Side-chain changes in a helical minibinder for a Roseovarius LysR regulator

A tryptophan on a surface loop is the most distinctive residue of this site on a LysR family transcriptional regulator from Roseovarius. The starting minibinder, 73 residues long, touched it with both of its helices. All structures and outcomes described here were predicted by computation, and none came from an experiment.

Target sequence: MSRPDLPPLTWLRAYEAAARHLSFTLAAKELNLTQSAISQHVRSLETWLGHDLFLRRTRALSLTEAGANYLPVVREAFQLLAGGTRALVGGDRGHRLRLNCNMSFAAYWLAPRMGRLRDALPWLQLHVMTATWGPQMEPGNTDFEIWFLRPEEMSADAELLFTESLSPVCAPGFAGDAPDWLRDPLMDCAGVLSGWHSWAEAAGRPLAPGQRVELMSTYVISLSAALNGQGLAMGQGFMTRALQATSALMEPWPDQRLPLSEVYFMIPPPRHAETPASRAFADWLRAEVAAETQTA

Starting binder sequence: DPERLNRLFYEIKEMFFQIRRKYFELRRRRRERGDDDEDDEEDAEIKREIQNMKRELNRLFQEYQELQQRMMQ

Predicted structure:
Amino acid sequence: MSRPDLPPLTWLRAYEAAARHLSFTLAAKELNLTQSAISQHVRSLETWLGHDLFLRRTRALSLTEAGANYLPVVREAFQLLAGGTRALVGGDRGHRLRLNCNMSFAAYWLAPRMGRLRDALPWLQLHVMTATWGPQMEPGNTDFEIWFLRPEEMSADAELLFTESLSPVCAPGFAGDAPDWLRDPLMDCAGVLSGWHSWAEAAGRPLAPGQRVELMSTYVISLSAALNGQGLAMGQGFMTRALQATSALMEPWPDQRLPLSEVYFMIPPPRHAETPASRAFADWLRAEVAAETQTA
Amino acid sequence: DPERLNRLFYEIKEMFFQIRRKYFELRRRRRERGDDDEDDEEDAEIKREIQNMKRELNRLFQEYQELQQRMMQ
Repeated sequence: MSRPDLPPLTWLRAYEAAARHLSFTLAAKELNLTQSAISQHVRSLETWLGHDLFLRRTRALSLTEAGANYLPVVREAFQLLAGGTRALVGGDRGHRLRLNCNMSFAAYWLAPRMGRLRDALPWLQLHVMTATWGPQMEPGNTDFEIWFLRPEEMSADAELLFTESLSPVCAPGFAGDAPDWLRDPLMDCAGVLSGWHSWAEAAGRPLAPGQRVELMSTYVISLSAALNGQGLAMGQGFMTRALQATSALMEPWPDQRLPLSEVYFMIPPPRHAETPASRAFADWLRAEVAAETQTA
Repeated sequence: DPERLNRLFYEIKEMFFQIRRKYFELRRRRRERGDDDEDDEEDAEIKREIQNMKRELNRLFQEYQELQQRMMQ
């Protein structure tokens, strides 16, 4: 099997740095080379390719059309090599994964499965970060992400995990086993557009004008209150299923589930930042979601 | 005022959703530029918008809580 013809990587690196800075001097500083070495590497690359990549004007450096078109390919290739090198050399970095995800997913889907995750991937060092609002942009790192958004707002790199529905839940025995959403205390989550008003409308008994609804930022708070007999909360199936199986919660109106427009999806790191940890975790997620669907 | 309470309820939910959209906009912009790039002027403006929206959300929550308490009396 023949190897593809490539120009020397030192020439490509000089070109990429010079293109990013639009300056041979700044590229030289970054790469710890002389300006003349950068210039020589770029000229050698241009000769090898048979195309000029830069326009060298008085007091200005800019890219030719060829230089602008070639740059994305070179940049992606170096990002892929850098990612693979970090995974290989860094050992423990290839075993580490930062997960940035929705708090309710972490609390109610991932946490109950931590034992199975440890059994399947005993070498994985998972660091879970949660946020209420959305991705916290950390410089220099590409996290594995799991979020809850409407499909039309998903990026092209997102992969569907599962869909969900809303249904009220409460503690067993709440309101003497006769809960009534037009009478009893209601708790809702601000992070989901649908809630008590839309659920009650769909159920055919809308809330009264000005009916009190306690509004909380996360399901963790509202479901904890419902577990303690403080009222009716909205839940999603994955959040409440285990608690219903142990009779810690009940679903008073199981035939009145309201499908959500938002979905749960993952965004693995892009291919150039992919690691053994990120691939294994994505595969584990896919298998766990598939297994849950098959047992339903 | 029952109608005002309901409007505040939905306004809070809509503001929460819009803040989330702004965070995903920043994420999309960073992924398109590459991980090593610094924020540009537009990113800085979006971040300022997020902080302003968070302040407004806190005000809406306070107003909602106060109105609920008055309606309980």

Helix 1 of the binder ran past that tryptophan, target W133, and along target residues D188 to H197, while helix 2 also reached target R212, V213 and L215. Each round altered the best design so far, and changes were carried forward only where stated.

1. P2->Q came out behind in the prediction. At the start of helix 1, proline had rested on target P209, whereas glutamine hydrogen-bonded to the backbone of target G210. Binder L5 lost its own contact with that glycine, which may have offset the new bond.

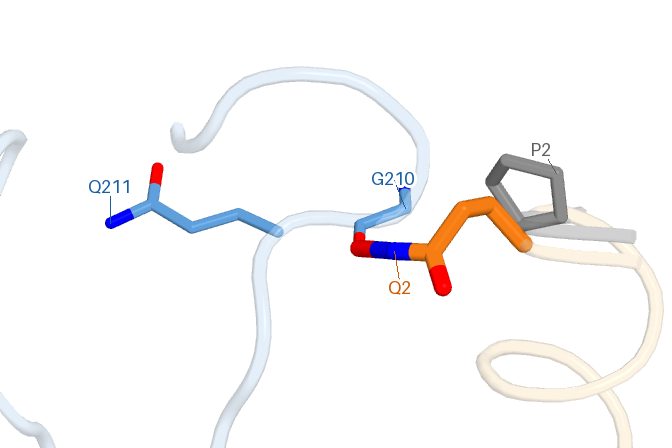
P2->Q near target G210 and Q211, with the old binder laid onto the new pose, the old side chain gray, the new one orange and target residues blue. These views use one predicted model apiece and draw its polar contacts as dashes; the text counts only contacts that most of the models share.

2. P2->S/I12->M/M72->W was predicted to weaken binding. The new side chains kept their respective partners, target P209, L215 and R212, but binder F61 lost target L215 and binder R20 lost target L149. No single change could be blamed.

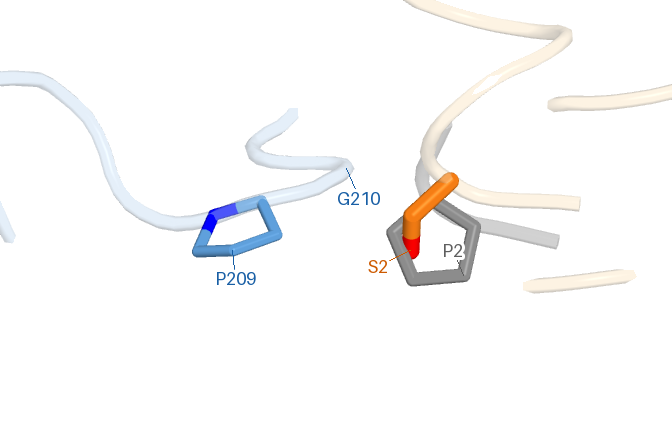
P2->S beside target P209 and G210.

3. P2->D/K13->M/F17->Q was less likely to bind, by the model. In helix 1, K13 had formed a salt bridge with target D188 and hydrogen bonds to the target backbone at C189, V192 and S194. Methionine, lacking the charged amino group, merely touched target A190. That loss is a plausible cause, although Q17 also gave up target R150 and E153.

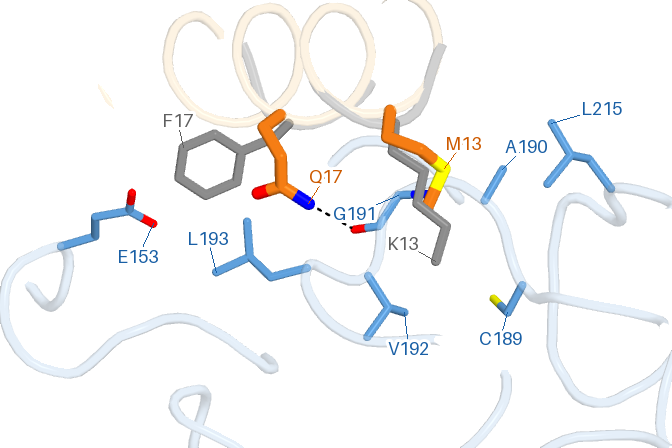
K13->M/F17->Q with target E153, C189 to L193, and L215.

4. F24->P was predicted to be damaging. The phenylalanine had lain against target P135, W147 and L149, and the variant could not be placed reliably on the target. Proline removes the aromatic ring and probably also disturbed helix 1.

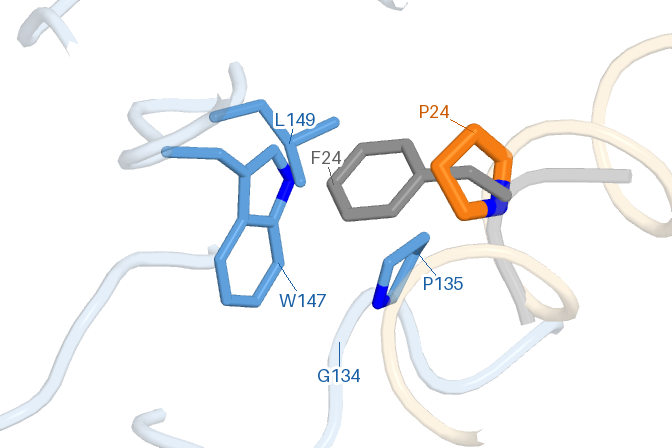
F24->P laid onto the earlier design's pose, near target P135, W147 and L149.

5. F24->L fell behind in the prediction. Leucine kept target W147 and L149 but not P135, and binder I19, R20 and Y23 all lost target W133. A flat ring may seat this stretch of helix better than a branched side chain.

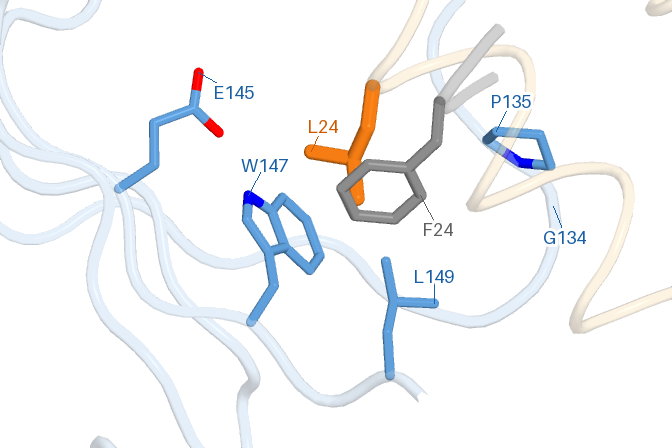
F24->L among target P135, E145, W147 and L149.

6. L5->Y/R20->Q/R30->K was predicted to be tolerated, without advantage. Within helix 1, Y5 added a hydrogen bond to the backbone of target V213, Q20 lost the arginine's bond to target G191, and K30 stayed on target M137. Gains and losses may have cancelled, or each may have mattered little.

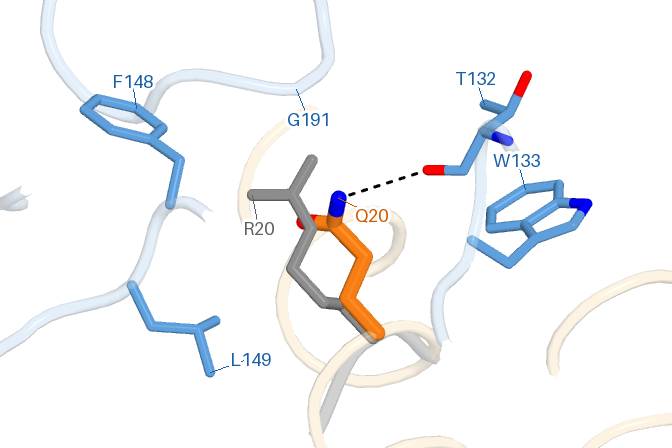
R20->Q with target W133, L149 and G191.

7. E14->Q left the prediction essentially unchanged. Both side chains only grazed target L193 from helix 1, so the charge probably contributed little there.

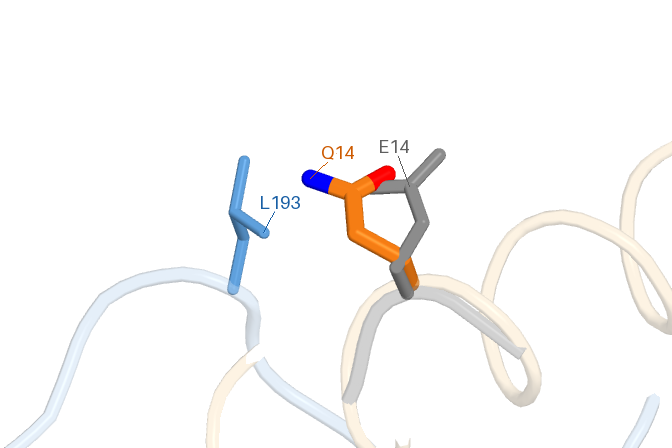
E14->Q beside target L193.

8. F9->Y was predicted to strengthen binding greatly and was carried forward. The ring, in helix 1, kept its place against target D188, H197, V213 and L215, while the residue gained hydrogen bonds to target D188 and the backbone of target W196. Tyrosine differs only by a hydroxyl, so the gain most likely came from satisfying polar groups beside an already well-fitted ring.

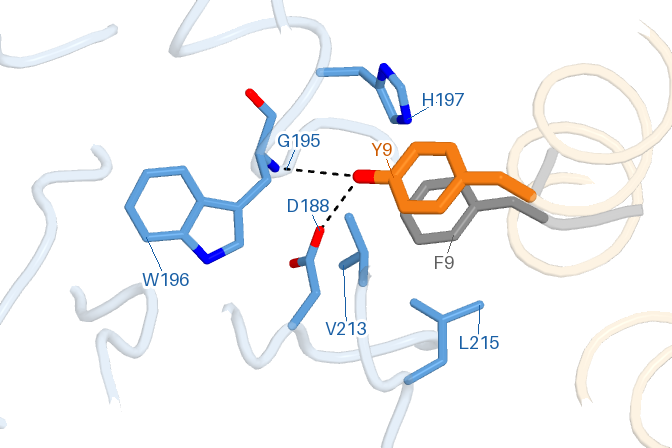
F9->Y among target D188, W196, H197, V213 and L215.

9. R20->Q came out level with the best design so far in the prediction. Glutamine stayed against target L149 and hydrogen-bonded to the target backbone at F148 instead of G191, apparently an even exchange.

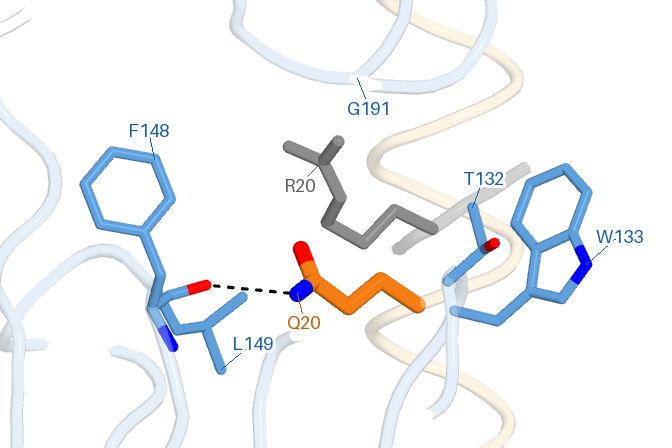
R20->Q near target F148, L149 and G191.

10. D35->W was about as likely to bind, by the model. This residue of the binder's loop kept its backbone hydrogen bond with target G140, and the indole spread beyond target T142 to N141, P270 and H272. The contacts do not explain why this broader packing brought no benefit.

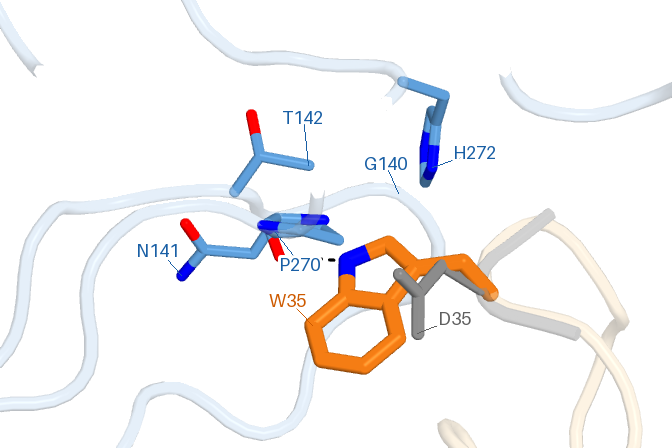
D35->W with target G140, T142, P270 and H272, the old binder laid onto the new pose.

11. F24->H/R27->M/D35->W came out ahead in the prediction, and all three changes were kept. H24 lay against target W147 and L149. Nearby in helix 1, M27 gave up the arginine's salt bridges with target E145 and D157 and rested on target E145 and W147. W35 now met a different, helical patch, target E16, F78, Q79 and A82. Since the tryptophan alone had been neutral, the changes may have worked together, but their shares could not be separated.

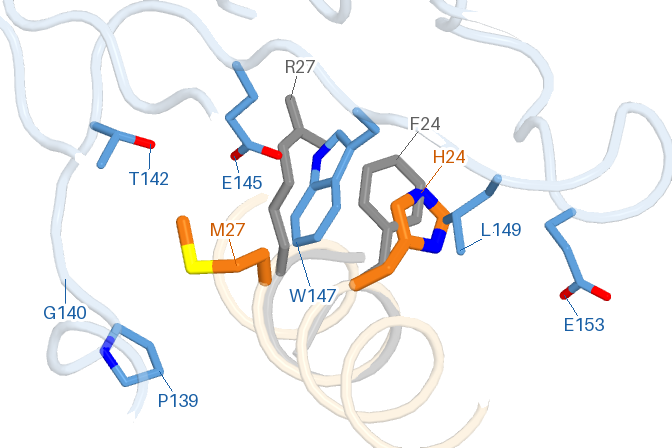
F24->H/R27->M near target E145, W147 and L149, the old binder laid onto the new pose.

12. K13->E/M27->K/G34->S was predicted to be severely damaging, and no dependable pose emerged. Glutamate would set a negative charge beside target D188 and could not donate the lysine's hydrogen bonds to the target backbone. This reading agrees with round 3, although replacing M27 or the flexible loop glycine may have contributed.

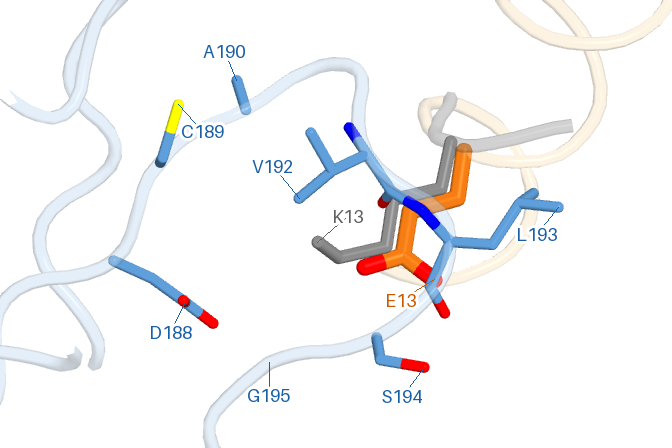
K13->E with target D188, C189, V192 and S194.

13. K54->R made no appreciable difference to predicted binding. The lysine, in helix 2, had no stable partner at this stage, and arginine only brushed target W133.

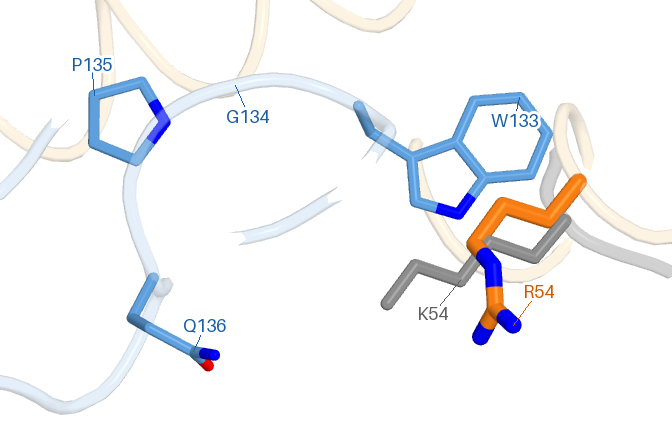
K54->R near target W133 to Q136.

14. D36->E/E41->G/K54->R was neutral in the prediction. In the binder's loop, E36 lost a salt bridge with target R20 but also escaped the like charge of target E30, perhaps a balanced trade. R54 lay against target W133, and position 41 of helix 2 remained off the interface.

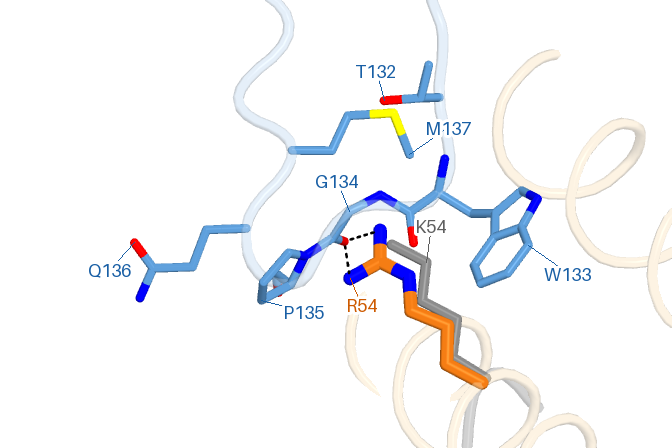
K54->R alongside target T132 to M137.

15. F16->N/L57->V/F61->M was predicted to be tolerated, with no gain. Both N16 in helix 1 and V57 in helix 2 lost target W133, while N16 hydrogen-bonded to the backbone of target A190 and M61 kept target A190 and L215. Some packing around the tryptophan therefore seemed dispensable or replaceable.

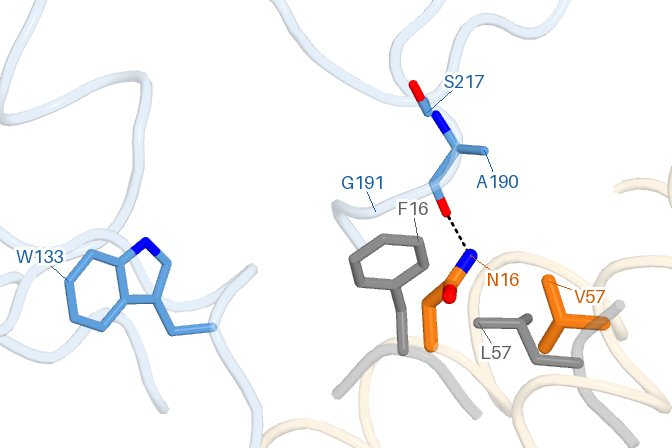
F16->N/L57->V with target W133, A190, G191 and S217.

16. L5->Y neither strengthened nor weakened predicted binding. Tyrosine reached target R212 and hydrogen-bonded to the backbone of target V213, but binder Q68 lost its bond to that same residue. One partner may simply have replaced another.

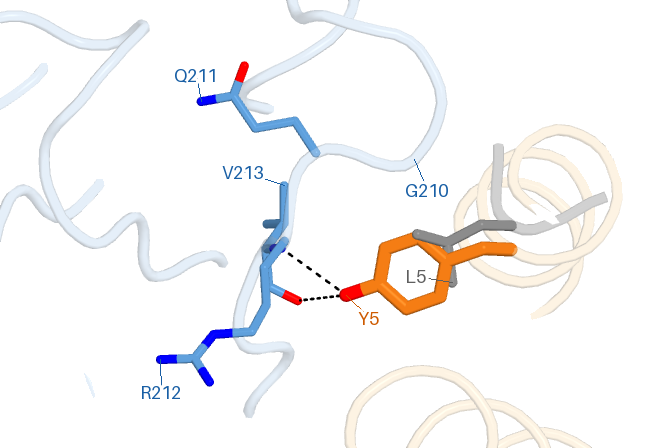
L5->Y beside target G210 to V213.

17. E11->M/F17->Y/M72->H was predicted to be advantageous and was retained. Y17 kept the ring's contacts with target L149, R150, L193 and E262 and added a hydrogen bond to the backbone of target R150. At the end of helix 2, H72 stayed on target R212 and bonded to the target backbone at G210 and R212. M11, in helix 1, made no lasting contact, so the new hydrogen bonds are the likelier explanation, though no change was tested alone.

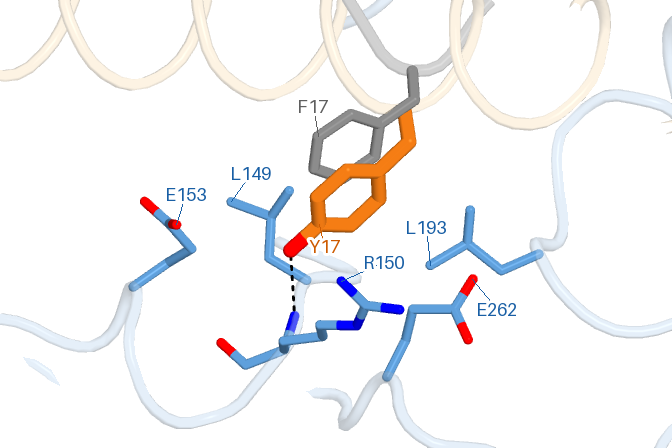
F17->Y among target L149, R150, L193 and E262.

The best design overall came from round 17 and carried F9->Y/E11->M/F17->Y/F24->H/R27->M/D35->W/M72->H. By the model it was far more likely to bind than the starting design, and its interface was predicted with confidence.

Final binder sequence: DPERLNRLYYMIKEMFYQIRRKYHELMRRRRERGWDDEDDEEDAEIKREIQNMKRELNRLFQEYQELQQRMHQ

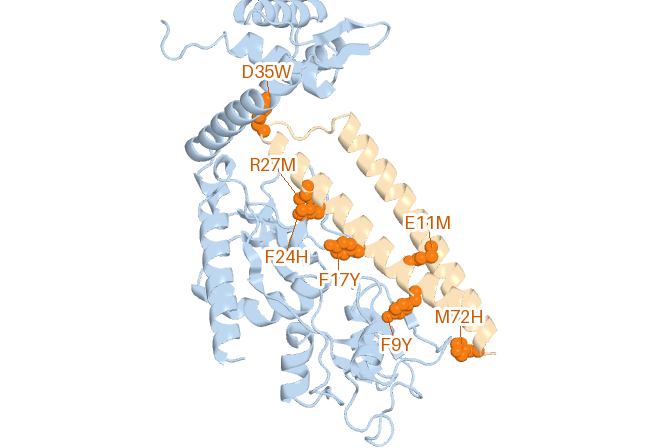
The whole final complex, with the target pale blue, the binder pale orange and side chains that differ from the start as orange spheres.

For this target, the predictions favor a binder anchored around target D188, with tyrosine at position 9 and, judging from combined changes, lysine at 13. Both engage that carboxylate and the nearby target backbone. They also favor side chains that preserve packing while adding hydrogen bonds to the target backbone, as Y17 and H72 did in combination. A flat ring at 24 and methionine at 27 suited the surface around target W147 when accompanied by tryptophan at 35, whereas binder positions 5, 14, 20 and 54 accepted the alternatives tried. The predictions argue against proline or leucine at 24, glutamine in place of P2, and probably a neutral or acidic residue at 13, and they did not reward extra contact for its own sake.